Interviewer: Which surface does the binder cover on the target, [ribosomal protein bS18]-alanine N-acetyltransferase from Amylibacter?

Target sequence: MDTARLAEIHAACFETPRPWSAVEFDALLASKAVFICQKPDGFIMGRIVADEAELLTIAVLPKAQRNGIGSQLMQAFETQVSDGNVGRVFLEVSAENAAAIALYHKFGFEQAGLRHGYYSTPERKKADALVMVKHQSN

Starting 64-residue minibinder: MDISSDYLKHPYEDKDGNIFYINRAEVDGEIRYYLKEAGLPALHELTEEQLKKILKKYGIKRVP

Predicted structure:
């Protein structure tokens, strides 16, 4: 899957924060610390630096979301993290993204912070972000 | 080194109120910096000189 396709899938899933461009995906994938796990209709990206992993994004096409693909991608992400020497995993998610938050809770992430007004929208509205963390028993 | 923990710890702000975080990591004895804006992960690994130029260019300052 090329970065144009990643950007297309991402744009189908996100509005706030804005979806990422193909150039931004190119920049991320140029780093050896970044990994991607792909399905035909979705992907998950992570980054491992030292003893921490970040879940950068997960995106599944809306028509494919009922097939358990999100959970499969999370399982693939966890396998990559388990193969590293990772003590903790973190992510940032819009506080309004109830489906993603529920998925992250299912996989053992818990809210560790709230950033009020963190995202700017095109209409100058602000939106909150949650920071969620999972501690690894590695 | 802890990229995600540090981005919660010390916010930076430009003149328009956009929020940024800076993390610092030591890799093979060299210090590298990661500048993250809201909603986008850090795209590049920066030297201190590169970071300083970006902060000055965009007026990005640490929030007290």
């Amino acid at each position: 899957m090329d970065t144009a396709r990643l950007a297309e899938i991402h744009a189908a899933c996100f509005e706030t924060p804005r979806p990422w461009s193909a150039v931004e995906f190119d920049a991320l994938l140029a780093s050896k610390a970044v990994f991607i796990c792909q399905k035909p209709d979705g992907f998950i990206m992570g980054r491992i630096v030292a003893d921490e992993a970040e879940l950068l994004t997960i995106a599944v096409l809306p028509k494919a979301q009922r097939n358990g693909i999100g959970s499969q991608l999370m399982q693939a992400f966890e396998t990559q993290v388990s193969d590293g020497n990772v003590g903790r995993v973190f992510l940032e998610v819009s506080a309004e993204n109830a489906a993603a938050i529920a998925l992250y809770h299912k996989f053992g992430f818990e809210q560790a912070g709230l950033r009020h007004g963190y995202y700017s929208t095109p209409e100058r509205k602000k939106a909150d972000a949650l920071v969620m963390v999972k501690h690894q028993s590695n | 080194m802890d990229i995600s923990s540090d981005y919660l710890k010390h916010p930076y702000e430009d003149k328009d109120g956009n929020i940024f975080y800076i993390n610092r990591a030591e890799v093979d004895g060299e210090i590298r910096y990661y500048l993250k804006e809201a909603g986008l992960p850090a795209l590049h690994e920066l030297t201190e000189e590169q970071l300083k130029k970006i902060l000055k260019k965009y007026g990005i300052k640490r929030v007290p």

Designer: It covers strands mixing charged side chains with greasy ones like Val49, Phe90 and Tyr118, plus Trp20 and a nearby helix bearing Leu28. All structures and binding outcomes here are in silico predictions, with outcomes judged by a model's interface score.

Interviewer: What happens with p.Leu8Val and p.Leu43Lys in the binder?

Designer: The mutant is far inferior by the score. Originally, helical Leu8 contacts target Val131 and Arg115, while loop residue Leu43 rests on target Glu24 and Leu28. The mutant cannot be placed reliably, so neither mutation can be singled out.

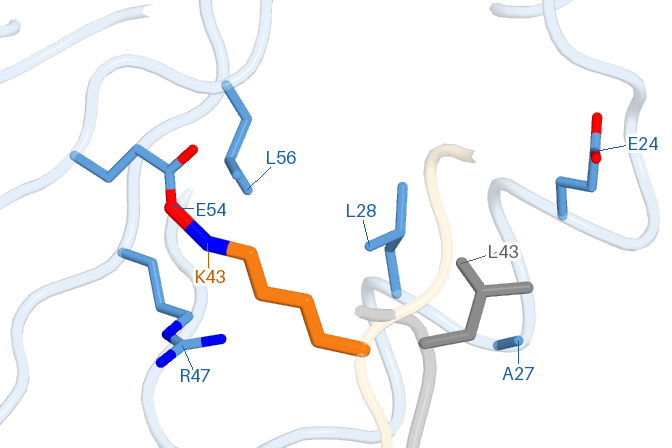
Binder p.Leu43Lys near target Glu24, Ala27 and Leu28, with the old side chain gray, the new orange and target residues blue. Only one of the repeated predictions is pictured each time, with dashes for its possible hydrogen bonds; the text goes by what most predictions agree on, which may be fewer bonds.

Interviewer: And p.Phe20Tyr?

Designer: It is predicted to be beneficial and becomes the incumbent, the design to beat. Neither ring at this strand position holds a lasting target contact. Binder Ala38 gains packing against target Tyr119, so the effect may be indirect.

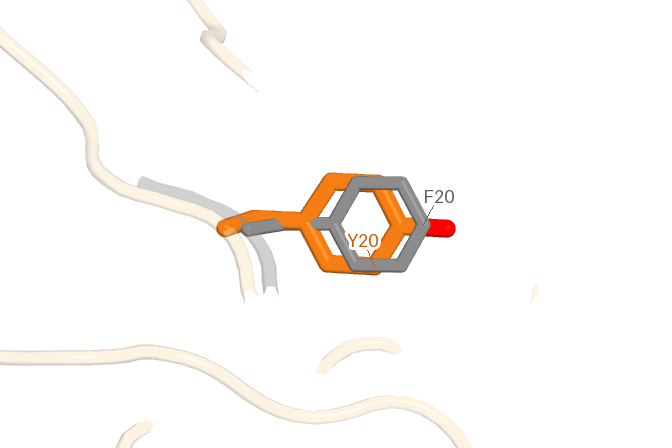
Binder p.Phe20Tyr, with no target residue near enough to draw.

Interviewer: What about p.Leu8Ile?

Designer: It is inferior to the incumbent by the score. Both side chains meet target Val131, but binder Ala38 loses target Tyr119. Perhaps branching near the backbone suits this helix less well.

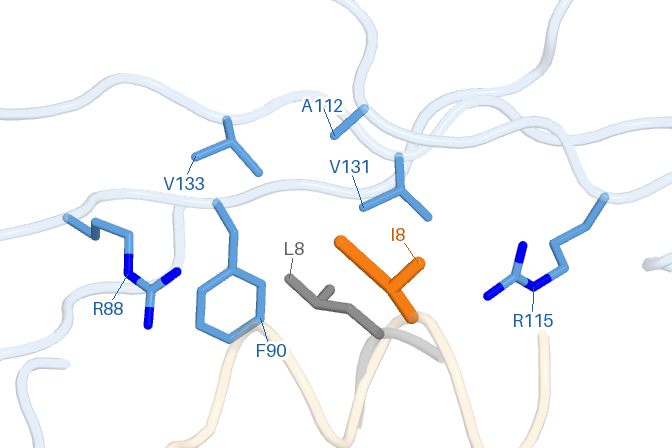
Binder p.Leu8Ile near target Ala112, Arg115 and Val131.

Interviewer: How does p.Ser4Thr fare?

Designer: The prediction is neutral, so the incumbent stays. In the incumbent, this loop serine has no persistent partner, and threonine only grazes target Arg88.

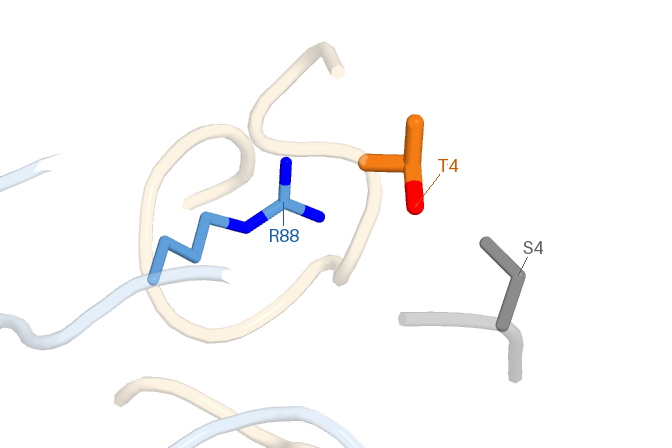
Binder p.Ser4Thr near target Arg88, with the old binder overlaid on the new pose.

Interviewer: And p.Asn23Tyr with p.Leu40Lys?

Designer: Together they are predicted to be deleterious. On the binder's second strand, Asn23 skims target Glu52 and Phe90, while tyrosine skims target Val49. Lysine abandons loop residue Leu40's packing on target Trp20 and Glu24. The binder also shifts, which obscures each mutation's share.

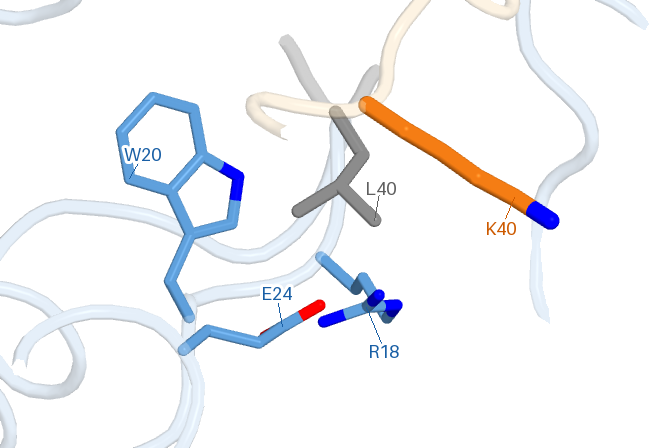
Binder p.Leu40Lys near target Arg18, Trp20 and Glu24.

Interviewer: What does p.Ile19Gly do?

Designer: By the score, it is inferior. Strand residue Ile19 lies against target Tyr118, which glycine hardly reaches, and binder Tyr21 and Leu40 lose packing too. A side chain here probably both covers the ring and steadies the strand.

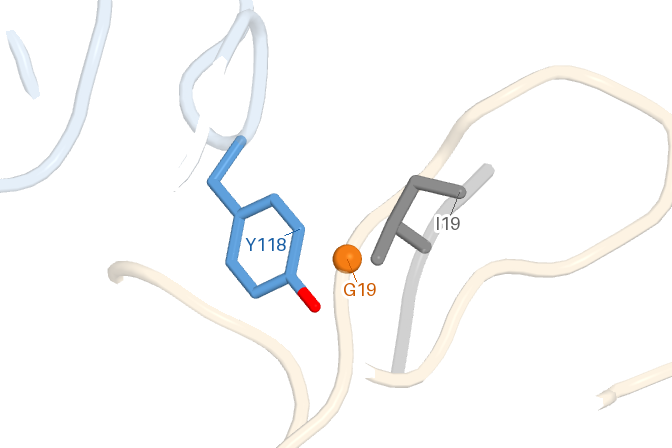
Binder p.Ile19Gly beside target Tyr118.

Interviewer: What about p.Asn23Tyr with p.Ala38Gly?

Designer: This mutant is far superior by the score and becomes the incumbent. Tyr23 replaces asparagine's glancing contacts with packing on target Val49, Glu52 and Phe90, plus a hydrogen bond to Glu52. Loop residue Gly38 relinquishes most of alanine's contact with target Tyr118 and Tyr119. The binder shifts, its Ile3 gaining target Arg88 and Phe90, and its Tyr7 hydrogen-bonding to target Glu92. Glycine may make room for tyrosine to settle, but neither mutation is tested alone.

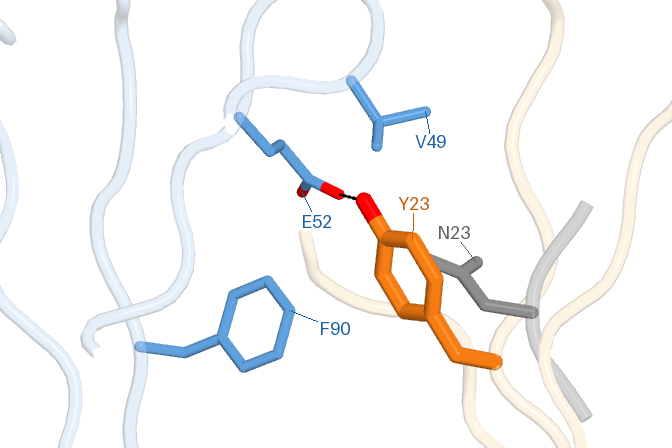
Binder p.Asn23Tyr against target Val49, Glu52 and Phe90.

Interviewer: And p.Lys36Phe?

Designer: It is predicted to be strongly deleterious. Lys36, on the third strand, forms salt bridges with target Glu54 and Glu92, despite the target's positive Arg47 nearby. Phenylalanine packs against target Glu54 and Phe90, which apparently cannot replace that charge pairing.

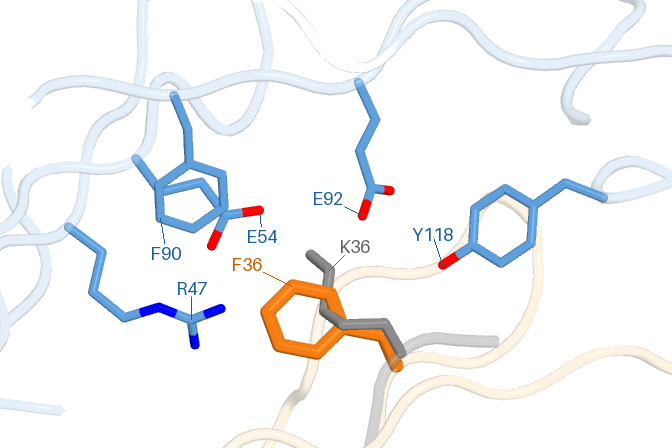
Binder p.Lys36Phe among target Arg47, Glu54, Phe90 and Glu92.

Interviewer: How do p.Asn18His and p.Ile19Val compare?

Designer: The score is essentially unchanged, and neither is kept. Histidine, like asparagine, merely brushes target Ser120 and Lys126. Valine preserves the contact with target Tyr118, so a smaller hydrophobic side chain seems sufficient.

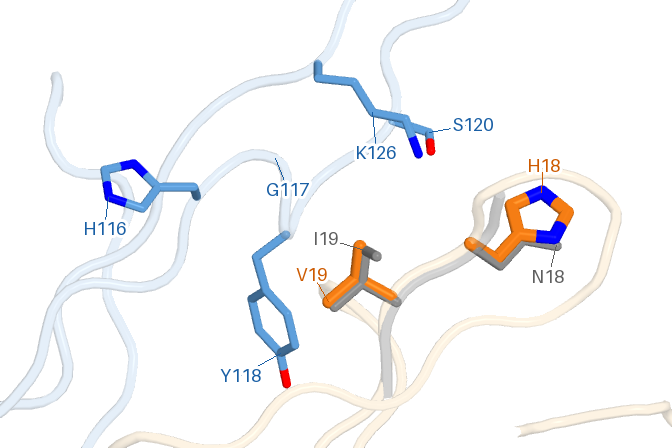
Binder p.Asn18His and p.Ile19Val near target Tyr118, Ser120 and Lys126.

Interviewer: What about p.Leu40Lys alone?

Designer: The predicted effect is deleterious. Leu40 now leans on target Arg18, whereas lysine makes only faint contact with Arg18 and Trp20 there. Binder Ile3 and Tyr7 also lose their recent gains. Leucine's nonpolar shape may fit this spot better.

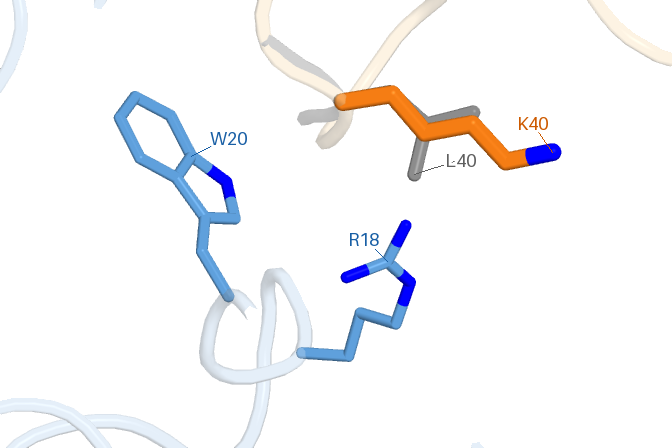
Binder p.Leu40Lys near target Arg18 and Trp20.

Interviewer: And p.Leu43Trp?

Designer: That mutant is far inferior by the score. Leucine nestles against target Ala27 and Leu28, while tryptophan lies on target Arg47 instead. Binder Tyr34 loses that arginine, and binder Tyr23 loses its hydrogen bond. The large ring probably fits poorly against the helix.

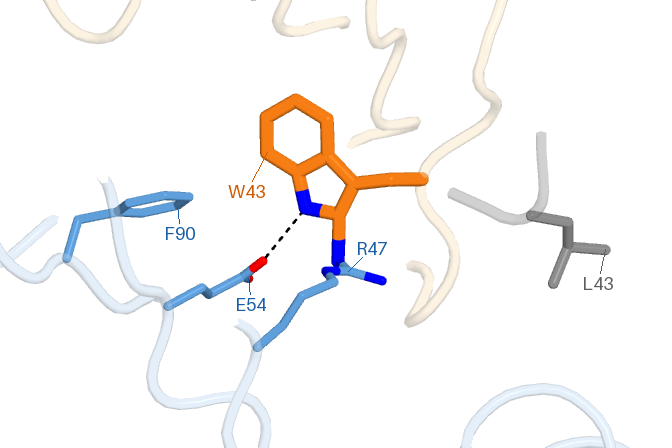
Binder p.Leu43Trp near target Arg47, Glu54 and Phe90, with the old binder overlaid on the new pose.

Interviewer: What comes of p.Tyr23Lys with p.Tyr34Trp?

Designer: The pair is predicted to be highly deleterious. Lys23 forms a salt bridge with target Glu52 and retains Phe90, but loses Val49. On the third strand, Trp34 keeps target Val49 but loses Arg47. Either loss of packing could matter, and the new bridge evidently does not compensate.

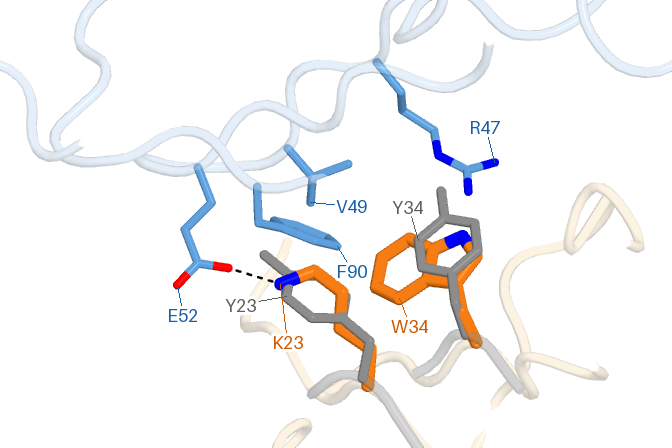
Binder p.Tyr23Lys and p.Tyr34Trp near target Arg47, Val49, Glu52 and Phe90.

Interviewer: And p.Ile19Arg with p.Gly38Ala?

Designer: By the score, this is much inferior. Arg19 still covers target Tyr118 but brings positive charge near target Arg115. Ala38 restores packing on that tyrosine, yet the binder shifts and its Ile3 loses target Arg88 and Phe90. Repulsion, the restored methyl group or both could be responsible.

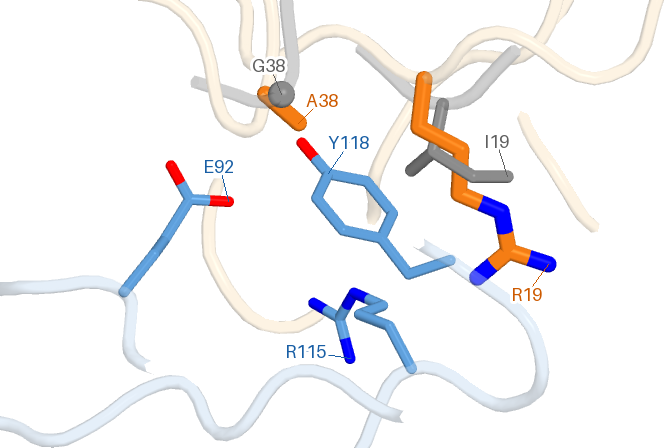
Binder p.Ile19Arg and p.Gly38Ala near target Glu92, Arg115 and Tyr118, with the old binder overlaid on the new pose.

Interviewer: How about p.Lys36Val?

Designer: A large deleterious effect is predicted. Valine forfeits both salt bridges and scarcely reaches target Glu92 and Tyr118. As with phenylalanine, the missing positive charge is the likely cause.

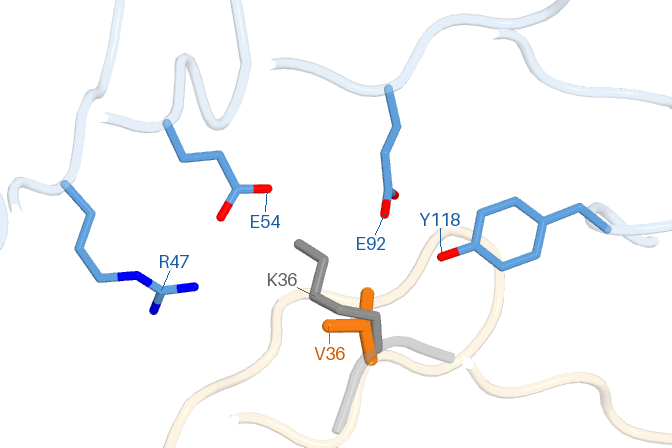
Binder p.Lys36Val near target Glu54, Glu92 and Tyr118.

Interviewer: And p.Leu40Ile with p.Ala42Met?

Designer: They make the mutant far inferior by the score. Ile40 retains little of leucine's contact with target Arg18. In the same loop, Met42 reaches target Leu28, but alanine's backbone hydrogen bond to target Arg47 disappears. This loop may need a precise fit, though the two effects cannot be separated.

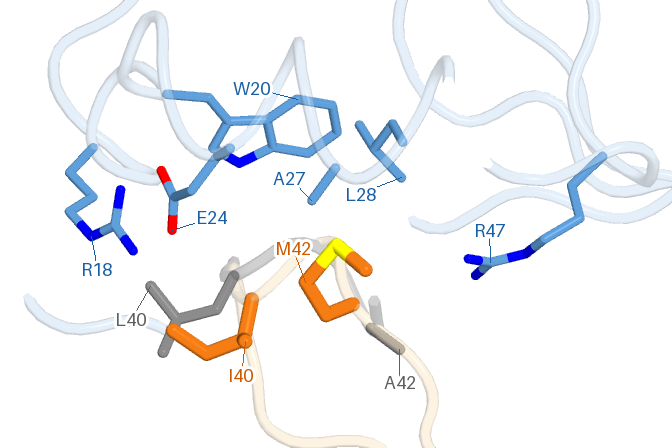
Binder p.Leu40Ile and p.Ala42Met near target Arg18, Leu28 and Arg47.

Interviewer: What does p.Leu43Ile give?

Designer: It is predicted to be deleterious. Isoleucine keeps leucine's partners, target Ala27 and Leu28, so local contacts do not explain it. Binder Ile3 loses target Phe90 and binder Tyr23 loses target Val49, suggesting that shape here influences distant packing.

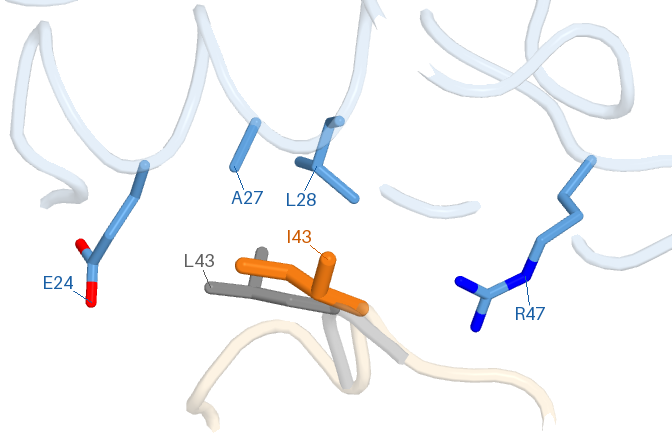
Binder p.Leu43Ile against target Ala27 and Leu28.

Interviewer: And p.Asp2Trp with p.Tyr23Glu?

Designer: The score rates this mutant far inferior. Loop residue Asp2 lightly touches target Glu52 and Arg88, while tryptophan finds no stable partner. Glu23 keeps target Phe90 and pairs with Arg115, but loses Val49 and Glu52 and sits near the target's acidic Glu54 and Glu92. Repulsion is plausible, though not isolated.

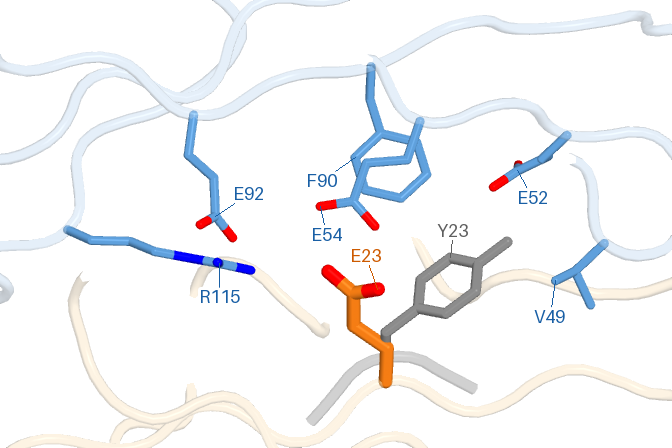
Binder p.Tyr23Glu near target Glu54, Phe90, Glu92 and Arg115.

Interviewer: Which design is best overall?

Designer: The incumbent carrying p.Phe20Tyr, p.Asn23Tyr and p.Ala38Gly. It is far superior to the start by the score, with a confidently predicted interface.

Final sequence: MDISSDYLKHPYEDKDGNIYYIYRAEVDGEIRYYLKEGGLPALHELTEEQLKKILKKYGIKRVP

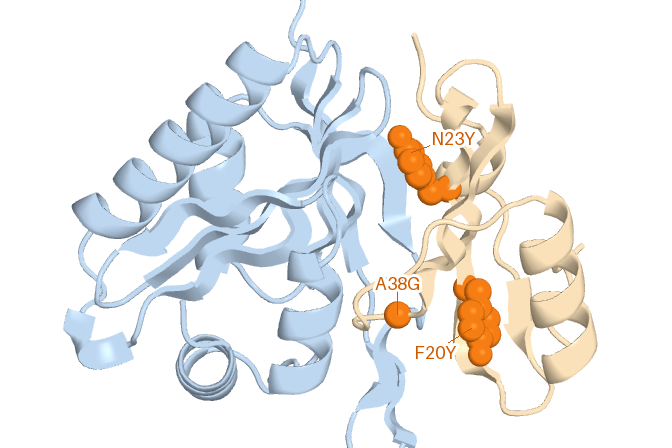
The final complex, with the target pale blue, the binder pale orange and side chains differing from the start as orange spheres.

Interviewer: So what does this target want from a binder?

Designer: The predictions favor Lys36 pairing with target Glu54 and Glu92, and Tyr23, accompanied by Gly38, covering target Val49, Glu52 and Phe90. Binder Ile3, Tyr7 and Tyr34 extend that packing, and Tyr20 seems to help indirectly. Position 19 suits isoleucine or valine against target Tyr118. Leucine is preferred at binder positions 8, 40 and 43, facing target Val131, Arg18 and Leu28 respectively.

They argue against hydrophobic replacements for Lys36, glycine at 19, lysine at 40 and tryptophan at 43. Even isoleucine is disfavored at 8 and 43. Charge at 19 or 23 and bulk at 42 also look unpromising, though that evidence comes only from paired mutations.